How does a small protein hold on to a sheet of greasy side chains? At this site on the peptide transport system permease protein SapB from Salmonella enterica I, neighboring strands display leucine, isoleucine, methionine and valine, bordered by loops with tyrosines and exposed backbone. A binder has to cover the nonpolar surface while satisfying the polar groups around its rim.

The target sequence is: MGYKASAMGKWSTAIGSYSQSTGDSSLALGVKSVSAGDRAIAMGASSSASGSYSMAMGVYANSSGAKSVALGYKSVASGATSSALGYQATASGDDSAAFGNGAKAIGTNSVALGSGSVAQEDNSVAVGNSTTQRQITYVAKGDIAPLRGRHRHLQ

The starting binder, with 76 residues in three helices, is: SRFERLYRVAEALYNATTDPNEREFYALAMEMYSLAMEYLEGVKTEEDRAEVLRRMQASNARHEEFIERVNREREQ

Predicted structure:
Amino acid sequence: MGYKASAMGKWSTAIGSYSQSTGDSSLALGVKSVSAGDRAIAMGASSSASGSYSMAMGVYANSSGAKSVALGYKSVASGATSSALGYQATASGDDSAAFGNGAKAIGTNSVALGSGSVAQEDNSVAVGNSTTQRQITYVAKGDIAPLRGRHRHLQ
Amino acid sequence: SRFERLYRVAEALYNATTDPNEREFYALAMEMYSLAMEYLEGVKTEEDRAEVLRRMQASNARHEEFIERVNREREQ
């Protein structure tokens, strides 16, 4: 499916010039795309999905963490089970999530939510960065009822 | 499935933003997750796989056109 496309994995598919699909049941779709993880999907020119069950979608998108997802131009998901969704979004912490253009989720189990947000700390949610701060509005009071004793339910 | 959850995240982000470029990006993301789900989980024959792959190629082309447009806008 294209000049020098190479589908080496069992049931793998490579479409586009110089695409490579070496993982089993993997898909590489786009010029110079690489899908090396088993059941990985790389979709977009020069995209790379090397983690098992990972998915990289977008030009230069890179998903190297197992079960990670990078979606967007130059997005990067290198943490295990991380998710980067947005133009140049980065999710490098394990179990992290970066949602928004340029969002960066660096801490383990962190969430960067909103354009440009940076979640540096483990176990944190960032809704902005040092120069762009956001309010969180319309938080209902009753939504902590499962934690009514609050830290007692952490038992 | 995890693709269903990612679809729902993209949908929530679509609904939460008013920026037209961000909305278009998330709409394309929902489309791509839906096609990935179909490719990995739904096809039963090689003919069905070929059809889903053609739709994924078309979706990818629209995504690349979108990225080129956004990049041009940012350079202006």
């Amino acid at each position: 499916m294209g000049y020098k496309a190479s589908a080496m994995g069992k049931w793998s598919t490579a479409i586009g010039s110089y695409s490579q699909s070496t993982g089993d049941s993997s898909l590489a779709l786009g010029v110079k795309s690489v899908s090396a993880g088993d059941r990985a999907i790389a979709m977009g020119a020069s995209s790379s999905a090397s983690g098992s069950y990972s998915m990289a979608m977008g030009v230069y998108a890179n998903s190297s963490g197992a079960k990670s997802v990078a979606l967007g131009y130059k997005s990067v998901a290198s943490g295990a089970t991380s998710s980067a969704l947005g133009y140049q979004a980065t999710a490098s912490g394990d179990d992290s999530a970066a949602f928004g253009n340029g969002a960066k989720a660096i801490g383990t189990n962190s969430v960067a939510l909103g354009s440009g947000s940076v979640a540096q700390e483990d176990n944190s949610v960032a809704v902005g960065n040092s120069t762009t701060q956001r309010q969180i509005t319309y938080v209902a009071k009753g939504d902590i009822a499962p934690l009514r004793g609050r830290h007692r339910h952490l038992q | 499935s995890r693709f269903e959850r990612l679809y729902r995240v993209a949908e929530a982000l679509y609904n939460a933003t008013t920026d037209p470029n961000e909305r278009e990006f998330y709409a394309l993301a929902m489309e791509m997750y839906s096609l990935a789900m179909e490719y990995l989980e739904g096809v039963k024959t090689e003919e069905d796989r070929a059809e889903v792959l053609r739709r994924m190629q078309a979706s990818n082309a629209r995504h690349e056109e979108f990225i080129e447009r956004v990049n041009r806008e940012r350079e202006q």

Nothing here has been made or tested, so all structures and binding effects are predictions. Each mutant is built on, and compared with, the best design up to that point, called the reference. Edits are always in the binder.

Q: Would Phe25Ser + Asn60Phe hurt the binder's predicted grip on the target?

A: Yes, it would weaken it greatly. In the reference, Phe25 covers the target's Leu71, Gly72, Leu85 and Gly86, while Asn60 rests on its Leu29 and Met43. The mutant cannot be placed reliably, so its contacts are unknown. Losing one ring could leave a hollow and adding the other could cause crowding.

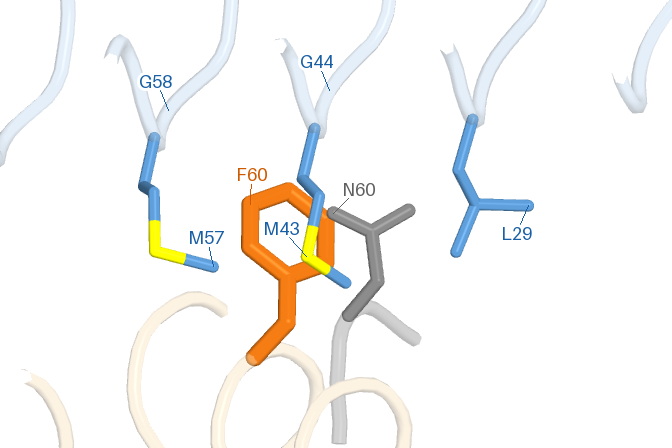
Asn60Phe near Leu29 and Met43, with the old side chain in gray, the new one in orange and target residues in blue. Here and below, any dashes link polar atoms that lie close in one sampled model; the description keeps to bonds found in a majority of the models.

Q: Does Tyr33Phe + Gln57Arg sacrifice predicted binding strength?

A: No, predicted strength improves greatly. Without its hydroxyl, ring 33 keeps the target's Val69 and Leu71, trading its Met55 and Met57 for Leu85. Arg57 keeps the target's Leu29 and adds Ile15. A purely nonpolar ring and arginine's long stem both plausibly suit these surfaces, though their shares cannot be separated. Both edits enter the reference.

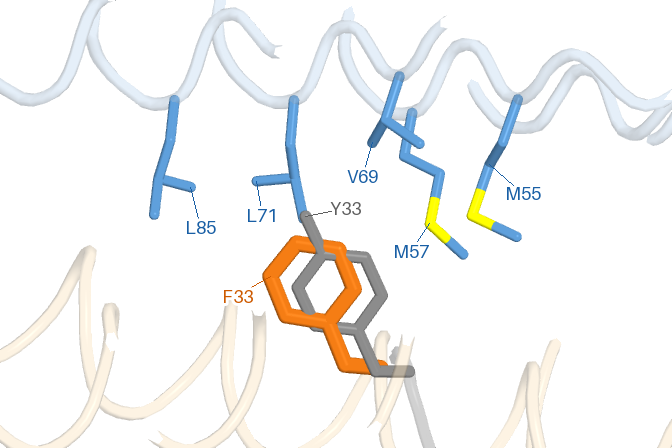
Tyr33Phe among the target's Met55, Met57, Val69, Leu71 and Leu85.

Q: Following Val9Thr + Leu40Gly + Arg57Lys, how does the binder compare with the reference?

A: It is predicted to bind far worse. Thr9 still meets the target's Phe99, but brings a hydroxyl to a nonpolar contact. Gly40 gives up the target's Ile41 and may loosen the helix. Lys57 holds the target's Leu29 but loses Ile15. Any of these could contribute.

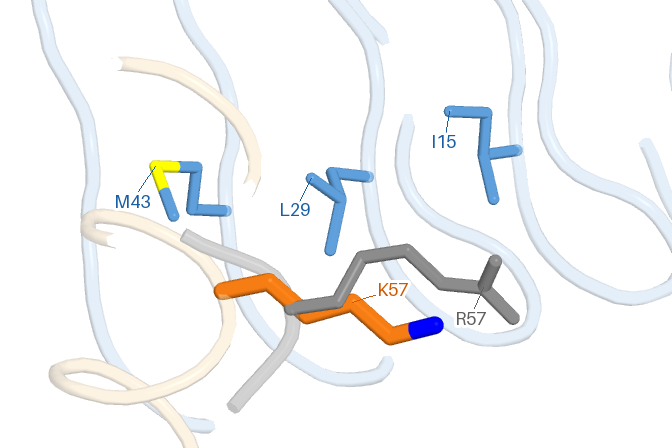
Arg57Lys beside the target's Ile15, Leu29 and Met43.

Q: Would Arg2Val loosen the modelled hold on the target?

A: Yes, it would loosen it sharply. Arg2 hydrogen-bonds to the backbone of the target's Tyr53 and Lys67, whereas Val2 only grazes its Val69. New contacts elsewhere, including a hydrogen bond from Glu22 to the target's Asn101, do not compensate. This position seems to need reach and a polar tip.

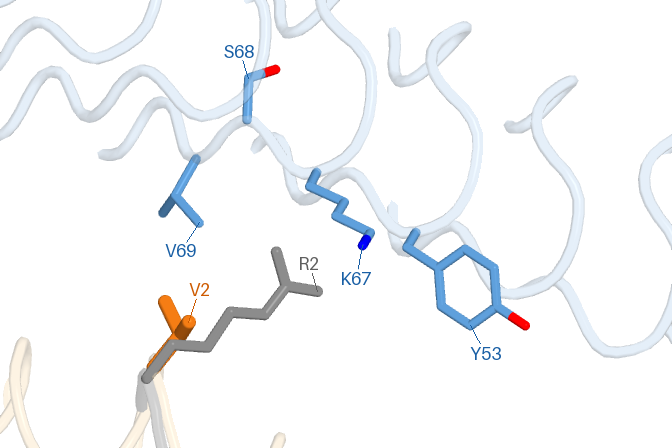
Arg2Val near the target's Tyr53, Lys67 and Val69.

Q: Does Met32Leu cost any predicted strength?

A: Yes, predicted strength is sacrificed. Met32 lies against the target's Met57 and Leu71; Leu32 keeps Met57 and swaps Leu71 for Met43. Both side chains are hydrophobic, so shape is the likelier cause, with leucine's branched bulk perhaps fitting awkwardly.

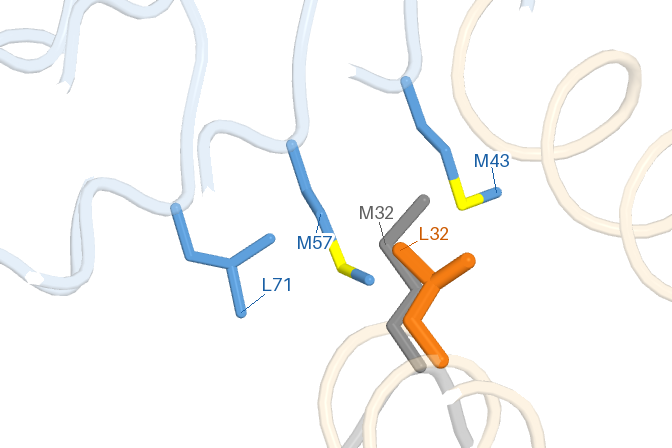
Met32Leu beside the target's Met43, Met57 and Leu71.

Q: After Glu22Asn + Glu64Leu + Arg74Val, how does the binder compare with the reference?

A: It is expected to bind much worse. Position 22 only skims the target's Asn101 either way. Leu64 loses glutamate's hydrogen bond to the target's Ala45 backbone and most of its contact with Val59. Val74 loses arginine's hydrogen bond to the target's Tyr87 and hardly reaches the ring. Those lost polar links are likely suspects, though neither is isolated.

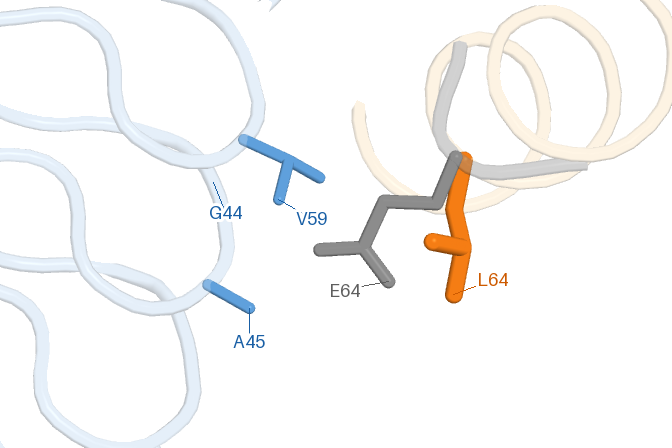
Glu64Leu by the target's Gly44, Ala45 and Val59.

Q: Would Val9Met hurt the predicted grip?

A: Yes, it would weaken it. Valine and methionine both sit against the target's Phe99, so the contacts do not explain the loss. The longer chain may simply pay for its flexibility without finding a new partner.

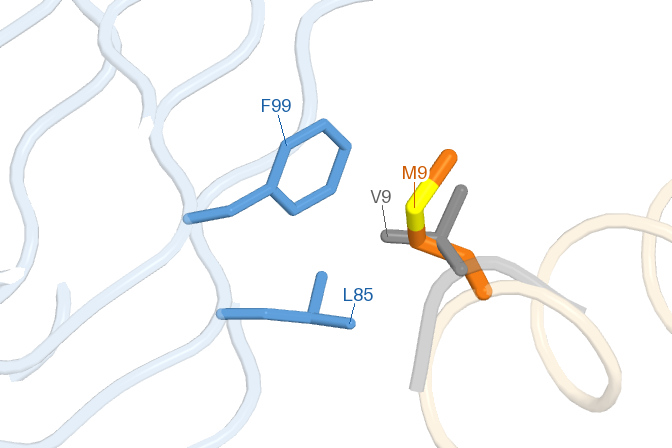
Val9Met near the target's Leu85 and Phe99.

Q: Does Phe3Val + Tyr39Leu sacrifice computed binding strength?

A: Yes, computed strength falls steeply. Val3 still reaches the target's Met55, but Leu39 only brushes its Leu27, where tyrosine had rested. Elsewhere, Phe25 loses the target's Leu85 and Met32 loses its Leu71, although Val9 and Glu22 gain contacts. Shrinking both aromatics may change how the helices settle.

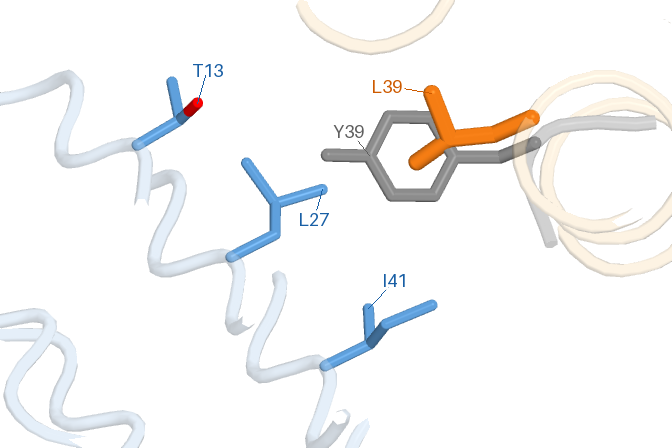
Tyr39Leu beside the target's Thr13, Leu27 and Ile41.

Q: Following Leu6Phe + Glu64Asn, where does the binder stand against the reference?

A: It is predicted to bind far worse. Phe6 keeps the target's Val69 and adds Ser83, but the shorter Asn64 loses the bond to the target's Ala45 backbone and scarcely meets Val59. Arg49 gains a bond to the target's Trp11 backbone. Bulk at 6, lost reach at 64, or both could be responsible.

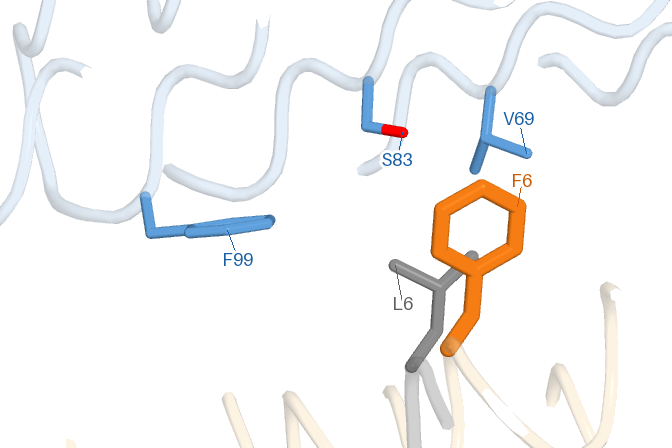
Leu6Phe near the target's Val69, Ser83 and Phe99.

Q: Would Arg2Gln + His63Phe + Ile67Thr hurt the binder's predicted grip?

A: No, it would improve it. His63 only grazes the target's Gly58, Leu71 and Gly72, while Phe63 settles against them; glycines leave room for a flat ring. Gln2 keeps the bond to the target's Lys67 backbone, though not to Tyr53, and Thr67 retains the target's Tyr73. Phe63 is an appealing explanation, but is never tried alone. All three edits join the reference.

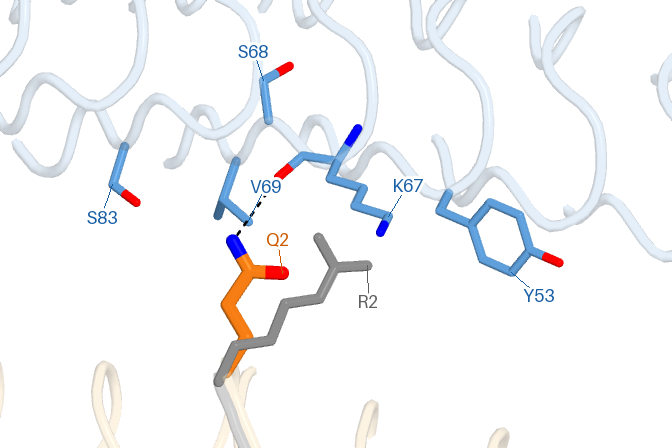
Arg2Gln near the target's Tyr53, Lys67 and Val69.

Q: Does Arg74Lys give up predicted strength?

A: No, predicted strength is about the same. Either side chain lies along the target's Tyr87, suggesting that a long, positively charged residue suffices beside this ring. The reference keeps arginine.

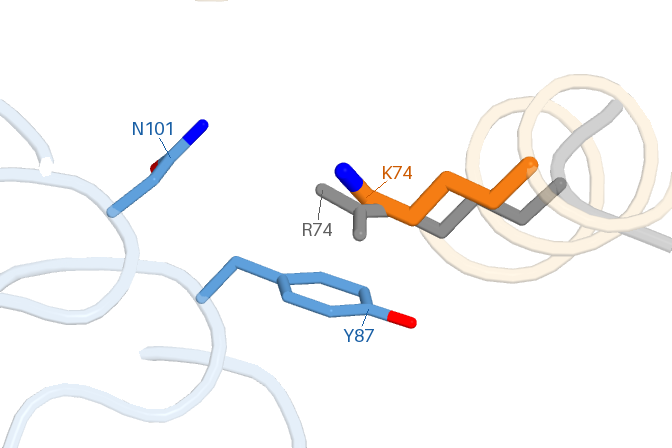
Arg74Lys by the target's Tyr87 and Asn101.

Q: With Tyr39Arg + Val70Ile + Asn71Gln, how does the binder compare with the reference?

A: It is expected to bind comparably. Arg39 maintains contact with the target's Leu27 and bonds to its Ser26 backbone. Ile70, like valine, meets the target's Tyr87. Gln71 touches the target's Tyr73 and Tyr87 but drops asparagine's hydrogen bond to the latter. Gains and losses, here and elsewhere, may cancel, and the reference is unchanged.

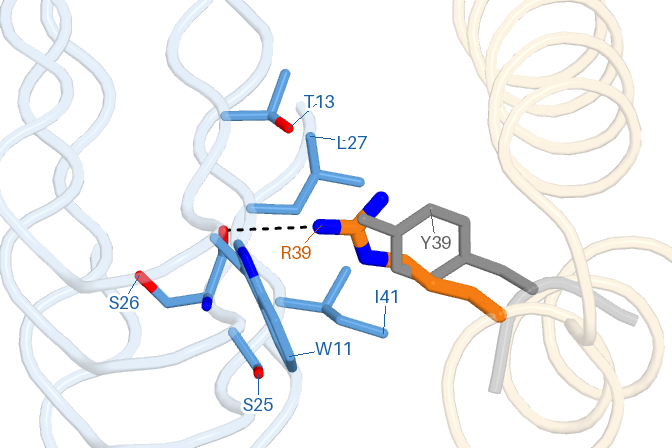
Tyr39Arg near the target's Ser26, Leu27 and Ile41.

Q: Would Ala36Gln + Leu53Phe weaken the modelled grip?

A: Yes, it would weaken it greatly. Gln36 puts a larger, polar group against the target's Met55, and Phe53 adds the target's Thr13 to its Leu27 contact. Meanwhile, the binder's Tyr39 and Met56 lose that same Leu27, and Arg57 loses the target's Ile15. Despite some new contacts, the added bulk appears to displace useful neighbors.

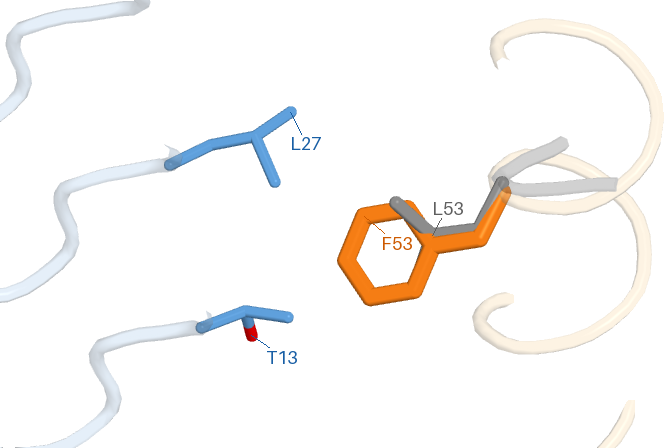
Leu53Phe beside the target's Thr13 and Leu27.

Q: Does Phe33Leu sacrifice predicted binding strength?

A: No, predicted strength is roughly preserved. Phe33 here spans the target's Met55, Val69, Leu71 and Leu85, while Leu33 meets its Met57 and Leu71. The binder's Tyr26 picks up the vacated Leu85, which may help explain why a ring is dispensable. Phe33 stays in the reference.

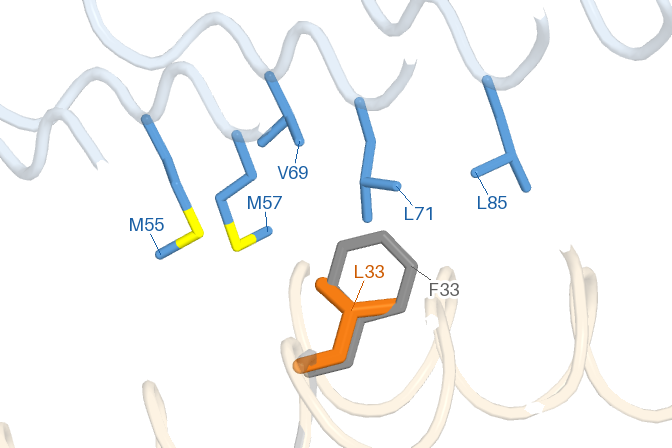
Phe33Leu among the target's Met55, Met57, Val69, Leu71 and Leu85.

Q: Following Phe33Leu + Tyr39Leu + Asn71Glu, how does the binder measure up to the reference?

A: It is predicted to bind far worse. Leu33 holds only the target's Leu71, and Leu39 skims its Leu27 and Ile41. Glu71 preserves asparagine's contacts with the target's Tyr73 and Tyr87 but adds a charge, and Val70 slips off Tyr87. Since Phe33Leu alone is tolerated, suspicion falls on the other edits or the combination.

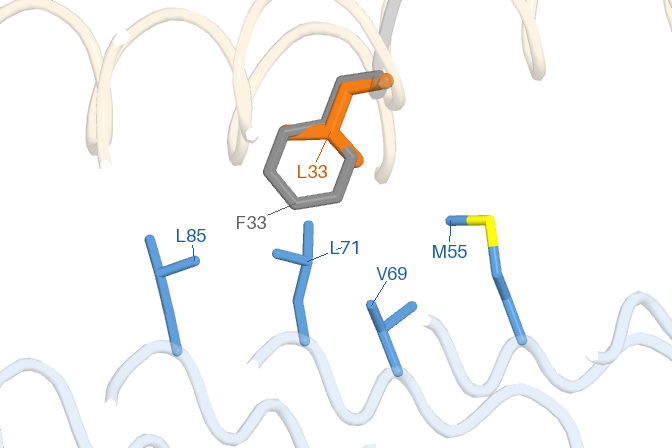
Phe33Leu near the target's Met55, Val69, Leu71 and Leu85.

Q: Would Met32Ala hurt the predicted hold on the target?

A: No, it would improve it. Alanine still touches the target's Met57. Elsewhere, Gln2 gains a bond to the target's Tyr53 backbone, Leu6 reaches its Ser83 and Leu40 its Arg39. Given leucine's poorer showing at 32, a small side chain may let the helix seat more comfortably. Ala32 enters the reference.

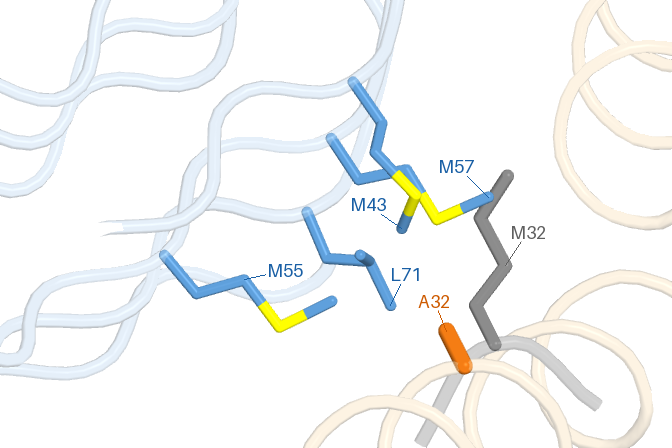
Met32Ala beside the target's Met43, Met55, Met57 and Leu71.

Q: Does Phe25Trp + Phe33Thr + Leu40Asn cost computed strength?

A: Yes, computed strength drops sharply, and the binder shifts on the target. Trp25 keeps the target's Leu71 and Gly72 but loses Leu85 and Gly86. Thr33 finds no lasting partner. Asn40 loses the target's Arg39 and only brushes its Ile41. With several hydrophobic anchors disturbed together, no single edit can be blamed.

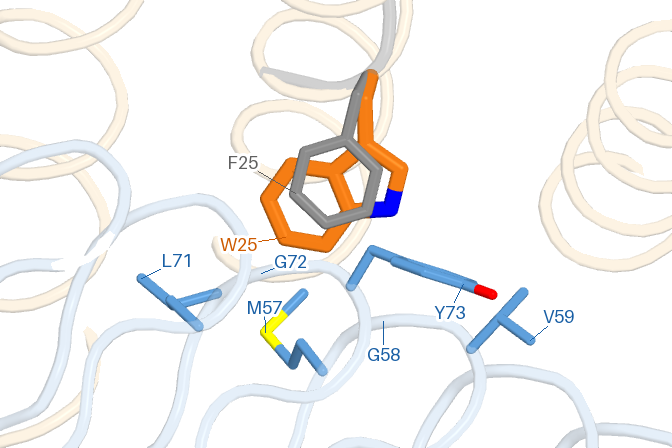
Phe25Trp near the target's Leu71, Gly72 and Tyr73, with the old binder overlaid on the new pose.

Q: After Leu6Tyr, how does the binder compare with the reference?

A: It is expected to bind worse. Tyr6 retains the target's Val69 and Ser83 but loses Phe99, and the binder's Phe63 comes away from the target's Leu71. Phenylalanine at 6 also appears in a weaker mutant, so a ring may fit this spot less well than leucine.

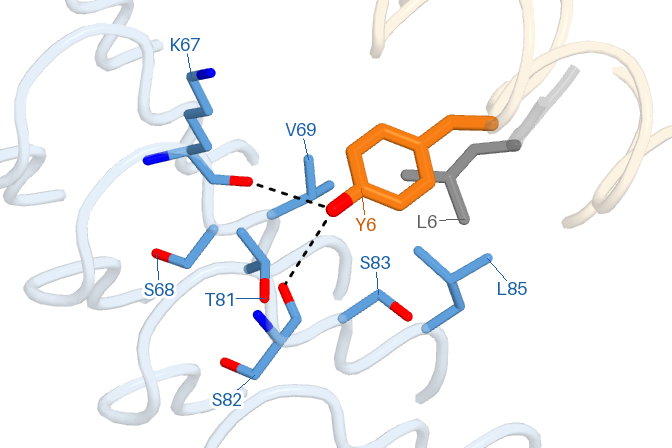
Leu6Tyr near the target's Val69, Ser83 and Leu85.

Q: Would Ala29Leu hurt the binder's predicted grip?

A: Yes, it would weaken it greatly. Leu29 adds the target's Leu85 to alanine's contact with Leu71. However, the binder's Phe25 and Phe63 both lose that Leu71, and Leu6 loses the target's Phe99. The larger side chain probably acts as a wedge, propping its neighbors off the sheet.

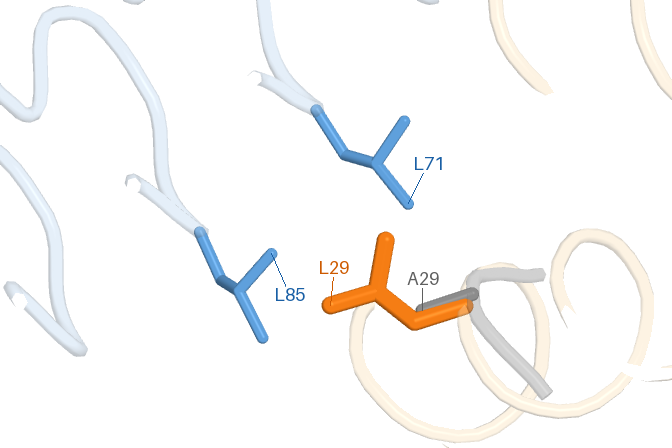
Ala29Leu against the target's Leu71 and Leu85.

The best design overall carries Arg2Gln + Met32Ala + Tyr33Phe + Gln57Arg + His63Phe + Ile67Thr. It is predicted to bind far better than the starting binder, with a confidently modelled interface.

Its sequence is: SQFERLYRVAEALYNATTDPNEREFYALAMEAFSLAMEYLEGVKTEEDRAEVLRRMRASNARFEEFTERVNREREQ

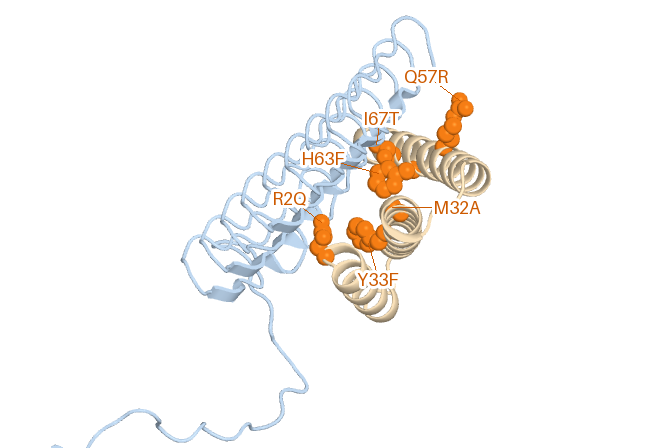
The final complex, with the target in pale blue, the binder in pale orange and side chains that differ from the start as orange spheres.

What does this target want? The predictions favor a close-fitting hydrophobic center. The binder's Phe25, Phe33 and Phe63 surround the target's Leu71, with rings 25 and 63 lying over loop glycines. Leucine can also serve at 33. Between these large residues, the predictions favor alanine at 29 and 32, and probably at 36.

Around that center, they favor moderate aliphatic side chains: Leu6 and Val9 toward the target's Phe99, Leu40 on its Ile41 and Leu53 on its Leu27. Tyrosine or arginine appears workable at 39, and Arg57 spans the target's Ile15 and Leu29. Several of these preferences rest on combined edits and are less certain.

At the rim, the predictions favor polar side chains with reach: glutamine or arginine at 2 and glutamate at 64 to bond with the target's loop backbone, and arginine or lysine at 74 beside its Tyr87. They argue against stripping those polar groups, shrinking the hydrophobic anchors to small or polar residues, and adding bulk where the helices already lie close to the sheet.